Substitutions in a minibinder against a CesT-family type III secretion chaperone

The target is a CesT-family type III secretion chaperone from Desulfovibrionales.

Target sequence: MSTIEKIIEEFGERTGIAGFALDADGTCVLSFDDIVVNLELVRDKARLYAFTVITLMPDDDVQAMALCRYALEQNLSLAISGAGILGLSQQHGLLFANAIGTEQLDLTAFEAFLETHVNVSEGLRQATQAIGAETPATDAAILQGMALRV

Starting binder sequence: SRNIYAIMRDAKGGVKYAFVRGSVRLRLDSDGNLLGAEDPSPDSPRPDAADFADPSDEELREAFEEMVERVPERHRERARASFERFLEERRQ

Backbone model:
Amino acid sequence: MSTIEKIIEEFGERTGIAGFALDADGTCVLSFDDIVVNLELVRDKARLYAFTVITLMPDDDVQAMALCRYALEQNLSLAISGAGILGLSQQHGLLFANAIGTEQLDLTAFEAFLETHVNVSEGLRQATQAIGAETPATDAAILQGMALRV
Amino acid sequence: SRNIYAIMRDAKGGVKYAFVRGSVRLRLDSDGNLLGAEDPSPDSPRPDAADFADPSDEELREAFEEMVERVPERHRERARASFERFLEERRQ
């Protein structure tokens, strides 16, 4: 019944964000507390991607190695559960990403997709705090329409 | 329970900001002017209105102070002025 555009409109109405919509590039940005979720629709694949910068890459080599080891260890578990993947970007640091198909998506599934993404992201940030990694500045990322073109 | 911050785009590509904290809904335009709280349109599905209490001035200020940290620094002074005007108009 619903297109992705209608689902996102319905989500905005339910949450009180009037006029919430994807931009002309099929992207939008939401923040749930400090977790910034970048959404990108890839129409030719009928998939909606969500990605979040978990931490910046530490300048200290020992901390950077610990973060990378943690990310590799977690990736196996995330892949098995289907919750998403971790990746590295020199520009952004440690990213968490997942995707959902849009062809039979409804609002309930979209909300569950976002909730899982945010919950996993919060857990990853909490776990990486012990490594000393810094989180990205929320206002700067939101203002620039953070576009992760990996 | 989570606060929601959203970037929205109008038909001309202008950027607006929306913030939801509990019962408080604040919107700013791309220049930092407060657009006020969202009122339901006749055609919009809406949660039961009894679940939303009118926020106090203190609740509004707490939400605004959190939202303004996400607004571009160049627009924060105007956002604050617009918010204070909103509170003044509320009292009348």

Nothing here has been assayed, and all structures and effects on binding are model predictions.

The first variant, Pro47→Ala/Arg70→Lys, outperforms the starting binder in silico. Loop residue Pro47 only grazes target Arg14, and alanine makes no lasting contact. In the binder's first helix, Lys70 retains arginine's hydrogen bond to the backbone of target Asp33 and its salt bridge with target Asp34. These contacts do not explain the gain, and neither substitution can be credited alone. Both enter the parent sequence, the best design so far, on which each new variant is built and against which it is judged.

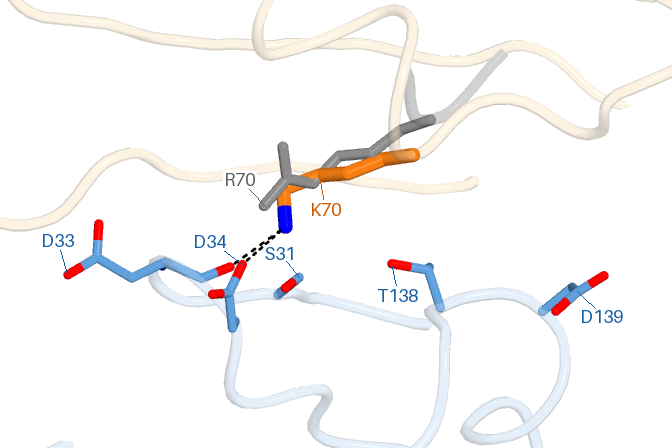
Arg70→Lys, with the old side chain in gray, the new one in orange, and target residues including Asp33 and Asp34 in blue. The close-ups each come from a single predicted structure, whose polar contacts are dashed; the text counts only contacts that most of the models share.

Met8→Leu, in the binder's first strand, is predicted to diminish binding greatly. Methionine rests against target Ile17 and Phe20, whereas the variant has no reliably modelled binding mode. Leucine is also hydrophobic, so its branched, less flexible shape may be the difficulty in this sequence.

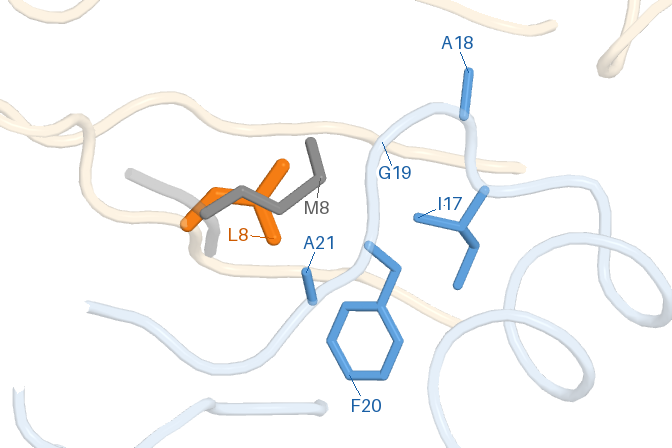
Met8→Leu beside the target loop running from Ile17 to Ala21.

With Arg25→Gln, in the third strand, predicted affinity falls sharply. Arginine lies against target Gly16, and the variant cannot be placed on the target with confidence. A glycine leaves the loop backbone exposed, and the shorter, neutral glutamine may cover it less well.

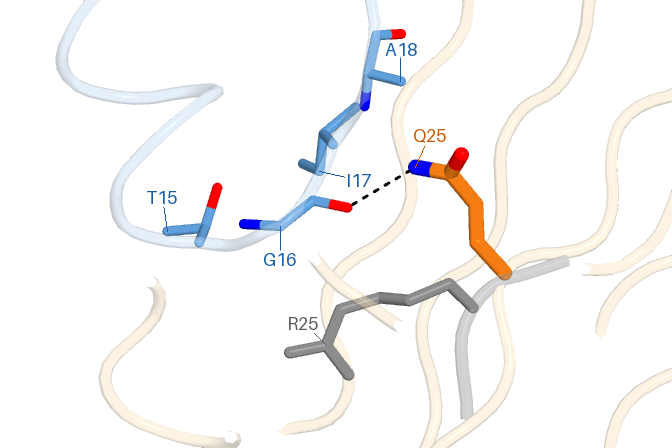
Arg25→Gln near target Thr15, Gly16, Ile17 and Ala18.

Ile7→Tyr leaves predicted binding essentially unchanged. Either residue pairs its first-strand backbone with that of target Val29 and contacts target Val29 and Ile142, suggesting room for a ring here. Elsewhere, binder Arg27 gains contact with target Ala18, binder Glu66 no longer sits near the like-charged target Asp33, and binder Lys70 trades its hydrogen bond to target Asp33 for one to target Thr138. The parent sequence keeps Ile7.

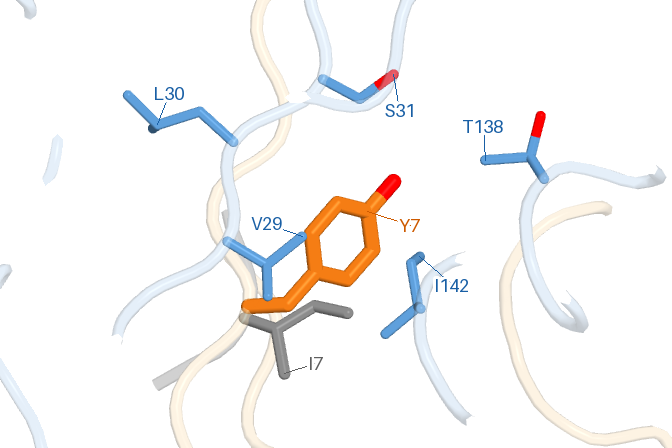
Ile7→Tyr with target Val29, Ser31, Thr138 and Ile142.

For Ile4→Val, predicted binding is much weaker. This first-strand isoleucine nestles against target Thr15 and Phe32, and no dependable complex emerges with valine. Because valine is similarly branched and suits a strand, the likely cost is its shorter reach into this patch.

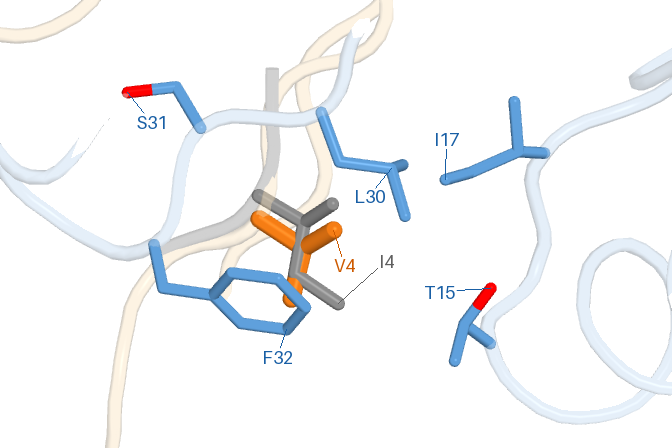
Ile4→Val among target Thr15, Ile17, Leu30 and Phe32.

Ala18→Leu, in the binder's second strand, underperforms by a wide margin in silico. Alanine makes only glancing contact with target Ile17, and the variant's placement is uncertain. The larger side chain may crowd the target loop or the binder's own fold.

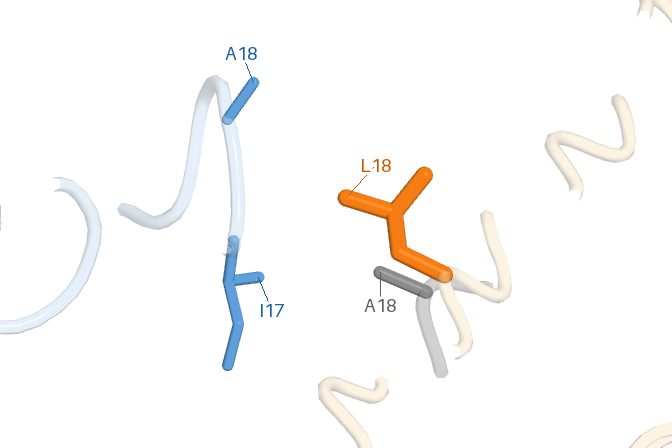
Binder Ala18→Leu opposite target Ile17 and Ala18.

Asn3→Arg/Arg25→Lys strongly reduces predicted binding. In the parent sequence, loop residue Asn3 hydrogen bonds through its backbone to target Asp33, while Arg25 covers target Gly16. The variant yields no trustworthy arrangement of the two chains. Lysine preserves the charge at position 25 but lacks arginine's flat guanidinium group, which may matter, although the substitution at position 3 could equally be responsible.

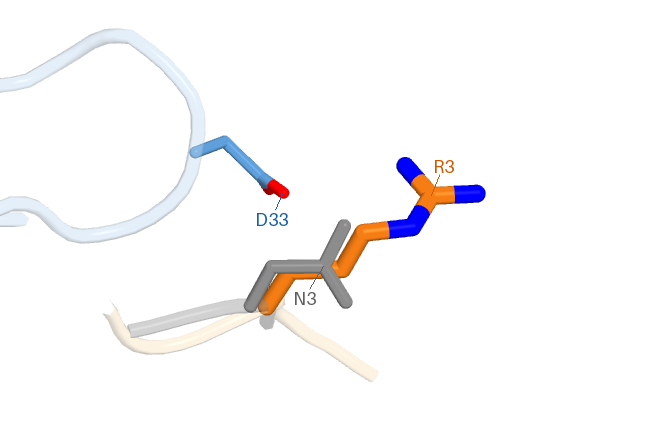
Asn3→Arg next to target Asp33.

With Met8→Leu/Lys70→Phe, predicted affinity falls steeply. The original residues engage target Ile17 and Phe20 (from Met8) and target Asp33 and Asp34 (from Lys70), and the variant has no well-defined bound position. Phenylalanine cannot form a salt bridge, but Met8→Leu alone already produces a large loss, so the share due to position 70 is unknown.

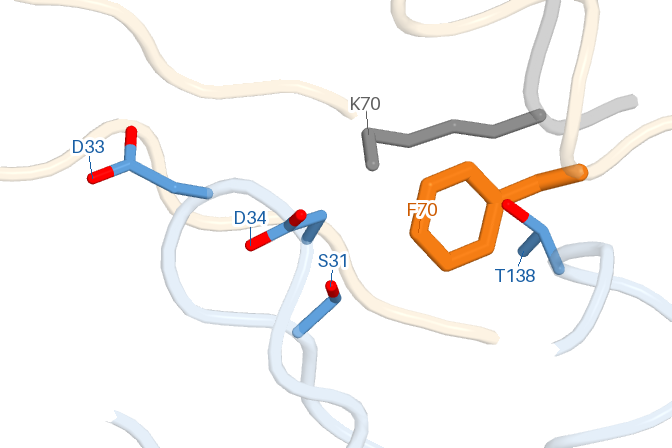
Lys70→Phe with target Ser31, Asp33, Asp34 and Thr138.

Val20→Leu/Arg27→Pro is predicted to diminish binding severely. Binder Val20, in the second strand, brushes target Thr15, Gly16 and Ile17, and binder Arg27, in the third, skims target Ala18. The modelled complex is too uncertain to interpret. Proline lacks a backbone NH and often disrupts strands, so damage to the binder's sheet is plausible, as is crowding by leucine.

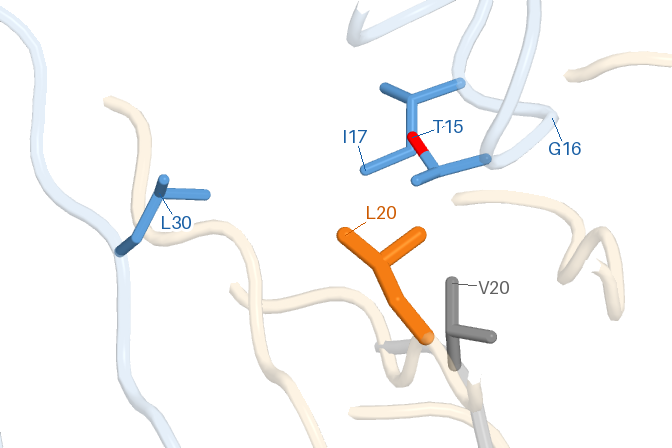
Val20→Leu near target Thr15, Gly16, Ile17 and Leu30.

For Lys70→Tyr, predicted binding is far weaker. Lysine bonds to the backbone of target Asp33 and pairs with the charge of target Asp34, whereas the tyrosine variant finds no convincing orientation. This acidic loop probably suits a flexible, positive side chain better than a bulky neutral ring.

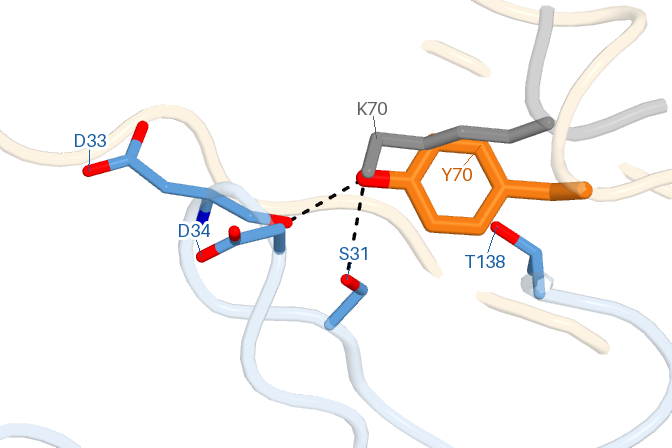
Lys70→Tyr beside target Ser31, Asp33, Asp34 and Thr138.

Tyr5→Ser markedly underperforms the parent sequence in silico. Tyr5, in the first strand, pairs backbone to backbone with target Ser31 and leans on target Ser31 and Thr138. The variant cannot be positioned reliably. Serine has the same backbone groups, but a small polar residue may support the pairing strand less well.

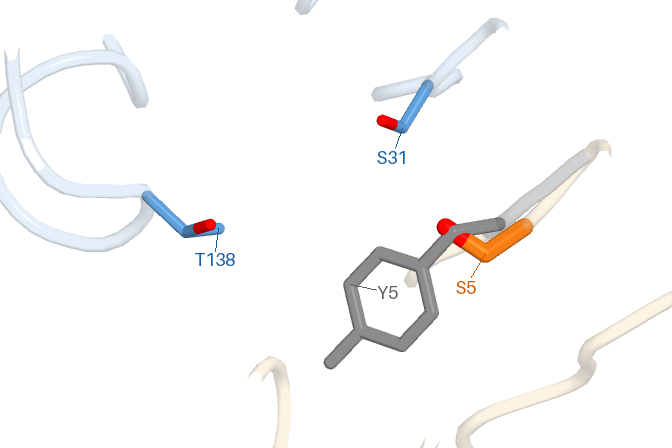
Tyr5→Ser with target Ser31 and Thr138.

With Ile4→His, predicted binding is greatly reduced. Isoleucine's contacts with target Thr15 and Phe32 give way to a poorly defined complex. Histidine is flat and polar, and together with the valine result this suggests that the site selects for both size and aliphatic character.

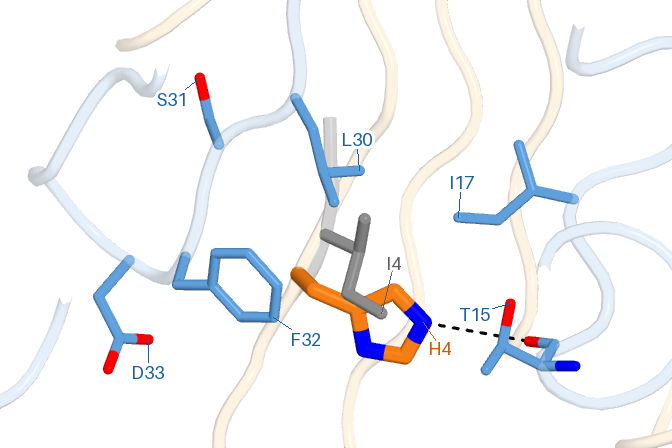
Ile4→His amid target Thr15, Ile17, Leu30 and Phe32.

Tyr5→Met is predicted to boost binding greatly. Methionine preserves the backbone pairing with target Ser31 but gives up tyrosine's packing against target Ser31 and Thr138, so the contacts do not account for the gain. One inference consistent with the serine result is that the strand benefits from a sizeable nonpolar residue here, and that a flexible chain fits more easily than a ring. Met5 joins Ala47 and Lys70 in the parent sequence.

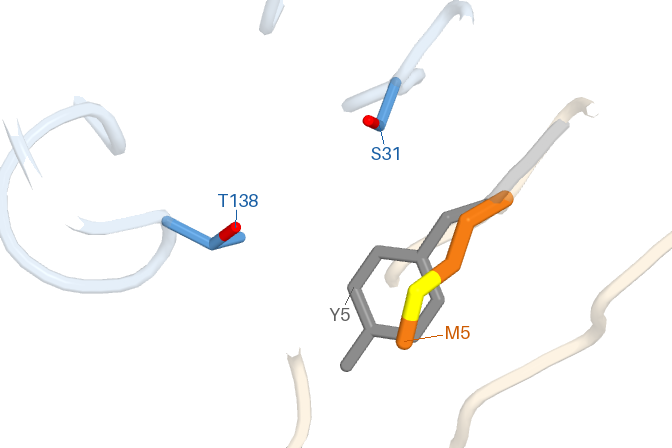
Tyr5→Met alongside target Ser31 and Thr138.

For Arg9→Phe/Glu66→Gln, predicted affinity falls sharply. First-strand Arg9 lies against target Asp23, forms salt bridges with target Asp23 and Asp25, and hydrogen bonds to target Gln144. Phenylalanine replaces all this with packing against target Val29. In the first helix, Gln66 removes a negative charge near target Asp33 and makes no persistent contact. The loss of arginine's polar network probably outweighs any relief of repulsion, although the two substitutions are not tested separately.

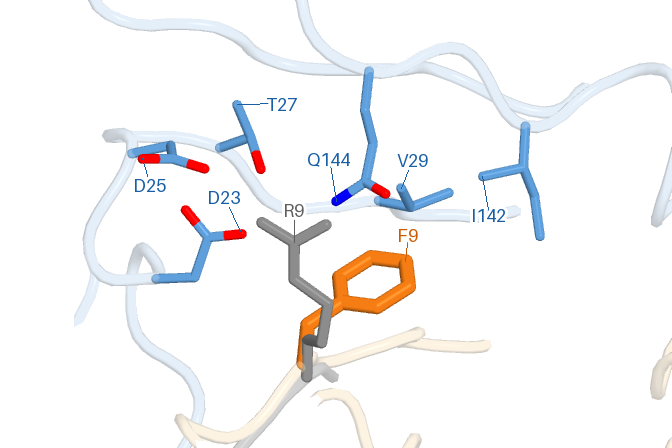
Arg9→Phe with target Asp23, Asp25, Val29 and Gln144.

Met5→Asn/Lys70→Asn gives much weaker predicted binding. In the current parent sequence, Met5 pairs with the backbone of target Ser31 and Lys70 hydrogen bonds to that of target Asp33. The variant has no credible bound structure. Asparagine is a poor strand former and lacks lysine's reach and charge, so either substitution could contribute.

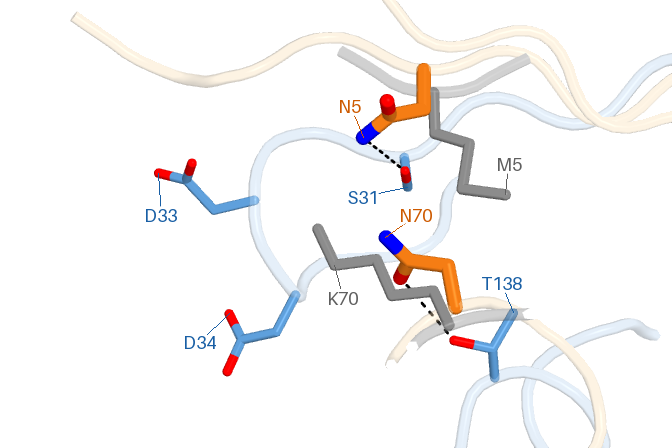
Met5→Asn/Lys70→Asn near target Ser31, Asp33, Asp34 and Thr138.

Arg2→Ala underperforms heavily in silico. From the binder's N-terminal loop, arginine lies along target Phe32, Asp33 and Val118, hydrogen bonds to target Asn119 and forms a salt bridge with target Glu122. Alanine retains only a faint contact with target Asp33. The binder also shifts, and its Glu66 is no longer close to that aspartate. Arg2 therefore appears to be an anchor, using both its aliphatic stem and its charged tip.

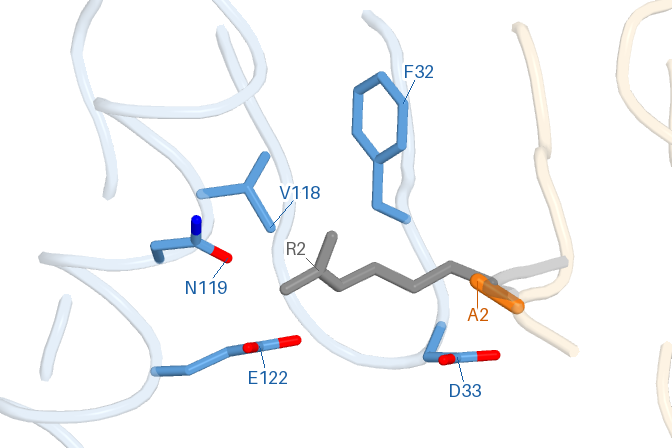
Arg2→Ala with target Phe32, Asp33, Val118, Asn119 and Glu122.

With Asn3→Ala/Met8→Leu, predicted binding is reduced. Ala3 keeps the backbone hydrogen bonds to target Asp33, and Leu8 contacts target Phe20 as methionine does. Binder Ile4, Arg9 and Val20 gain contacts with target Ile17, Met146 and Gly16, respectively, so the contacts offer no clear reason for the decline. The loss is milder than in the earlier Leu8 variants, perhaps because Met5 or Ala3 makes leucine easier to tolerate.

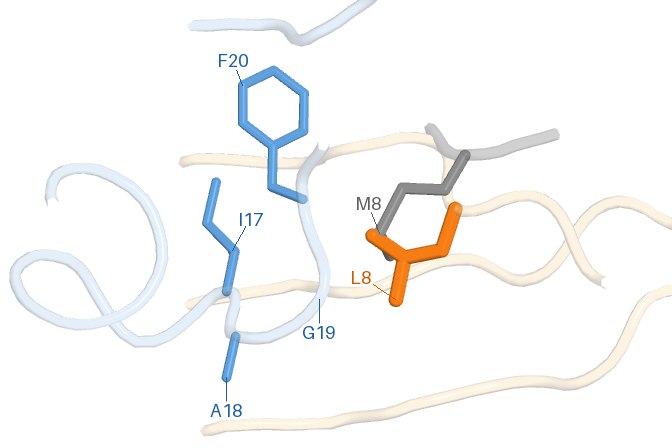
Met8→Leu beside target Ile17, Ala18, Gly19 and Phe20.

The best design overall carries Tyr5→Met/Pro47→Ala/Arg70→Lys. Its predicted binding is far stronger than that of the starting binder, and its interface is modelled with confidence.

Final binder sequence: SRNIMAIMRDAKGGVKYAFVRGSVRLRLDSDGNLLGAEDPSPDSPRADAADFADPSDEELREAFEEMVEKVPERHRERARASFERFLEERRQ

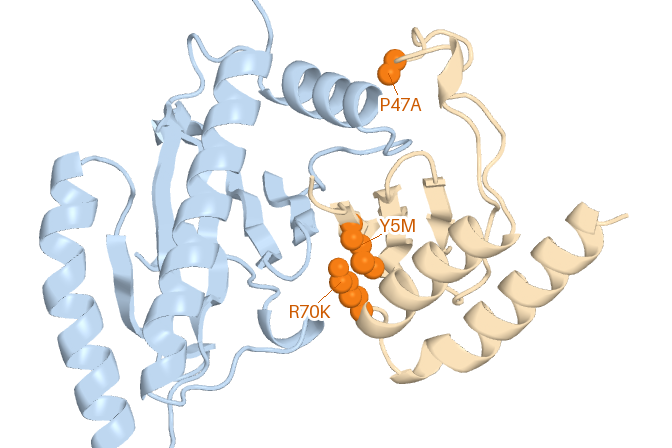
The final complex, with the target in pale blue, the binder in pale orange, and the side chains that differ from the start as orange spheres.

Against this target, the predictions favor a binder strand whose backbone pairs with target Asp33, Ser31 and Val29 through binder positions 3, 5 and 7. They favor an arginine at each end, with binder Arg2 reaching target Asn119 and Glu122, and binder Arg9 reaching target Asp23 and Asp25. Between these, nonpolar binder side chains are preferred: Ile4 against target Thr15 and Phe32, methionine at position 5, isoleucine or tyrosine at position 7, and Met8 against target Phe20. Binder Ala6, which is never varied, contacts target Ile17 and Phe20. Beyond the strand, the predictions favor keeping binder Arg25 over target Gly16 and a long, positive side chain at position 70 near target Asp33 and Asp34.

In the binder, the predictions disfavor truncating Arg2, placing a smaller or polar residue at position 4, serine at position 5, leucine at positions 8 or 18, and tyrosine at position 70. Phenylalanine at position 9 and proline at position 27 also look unfavorable, though that evidence comes only from paired substitutions.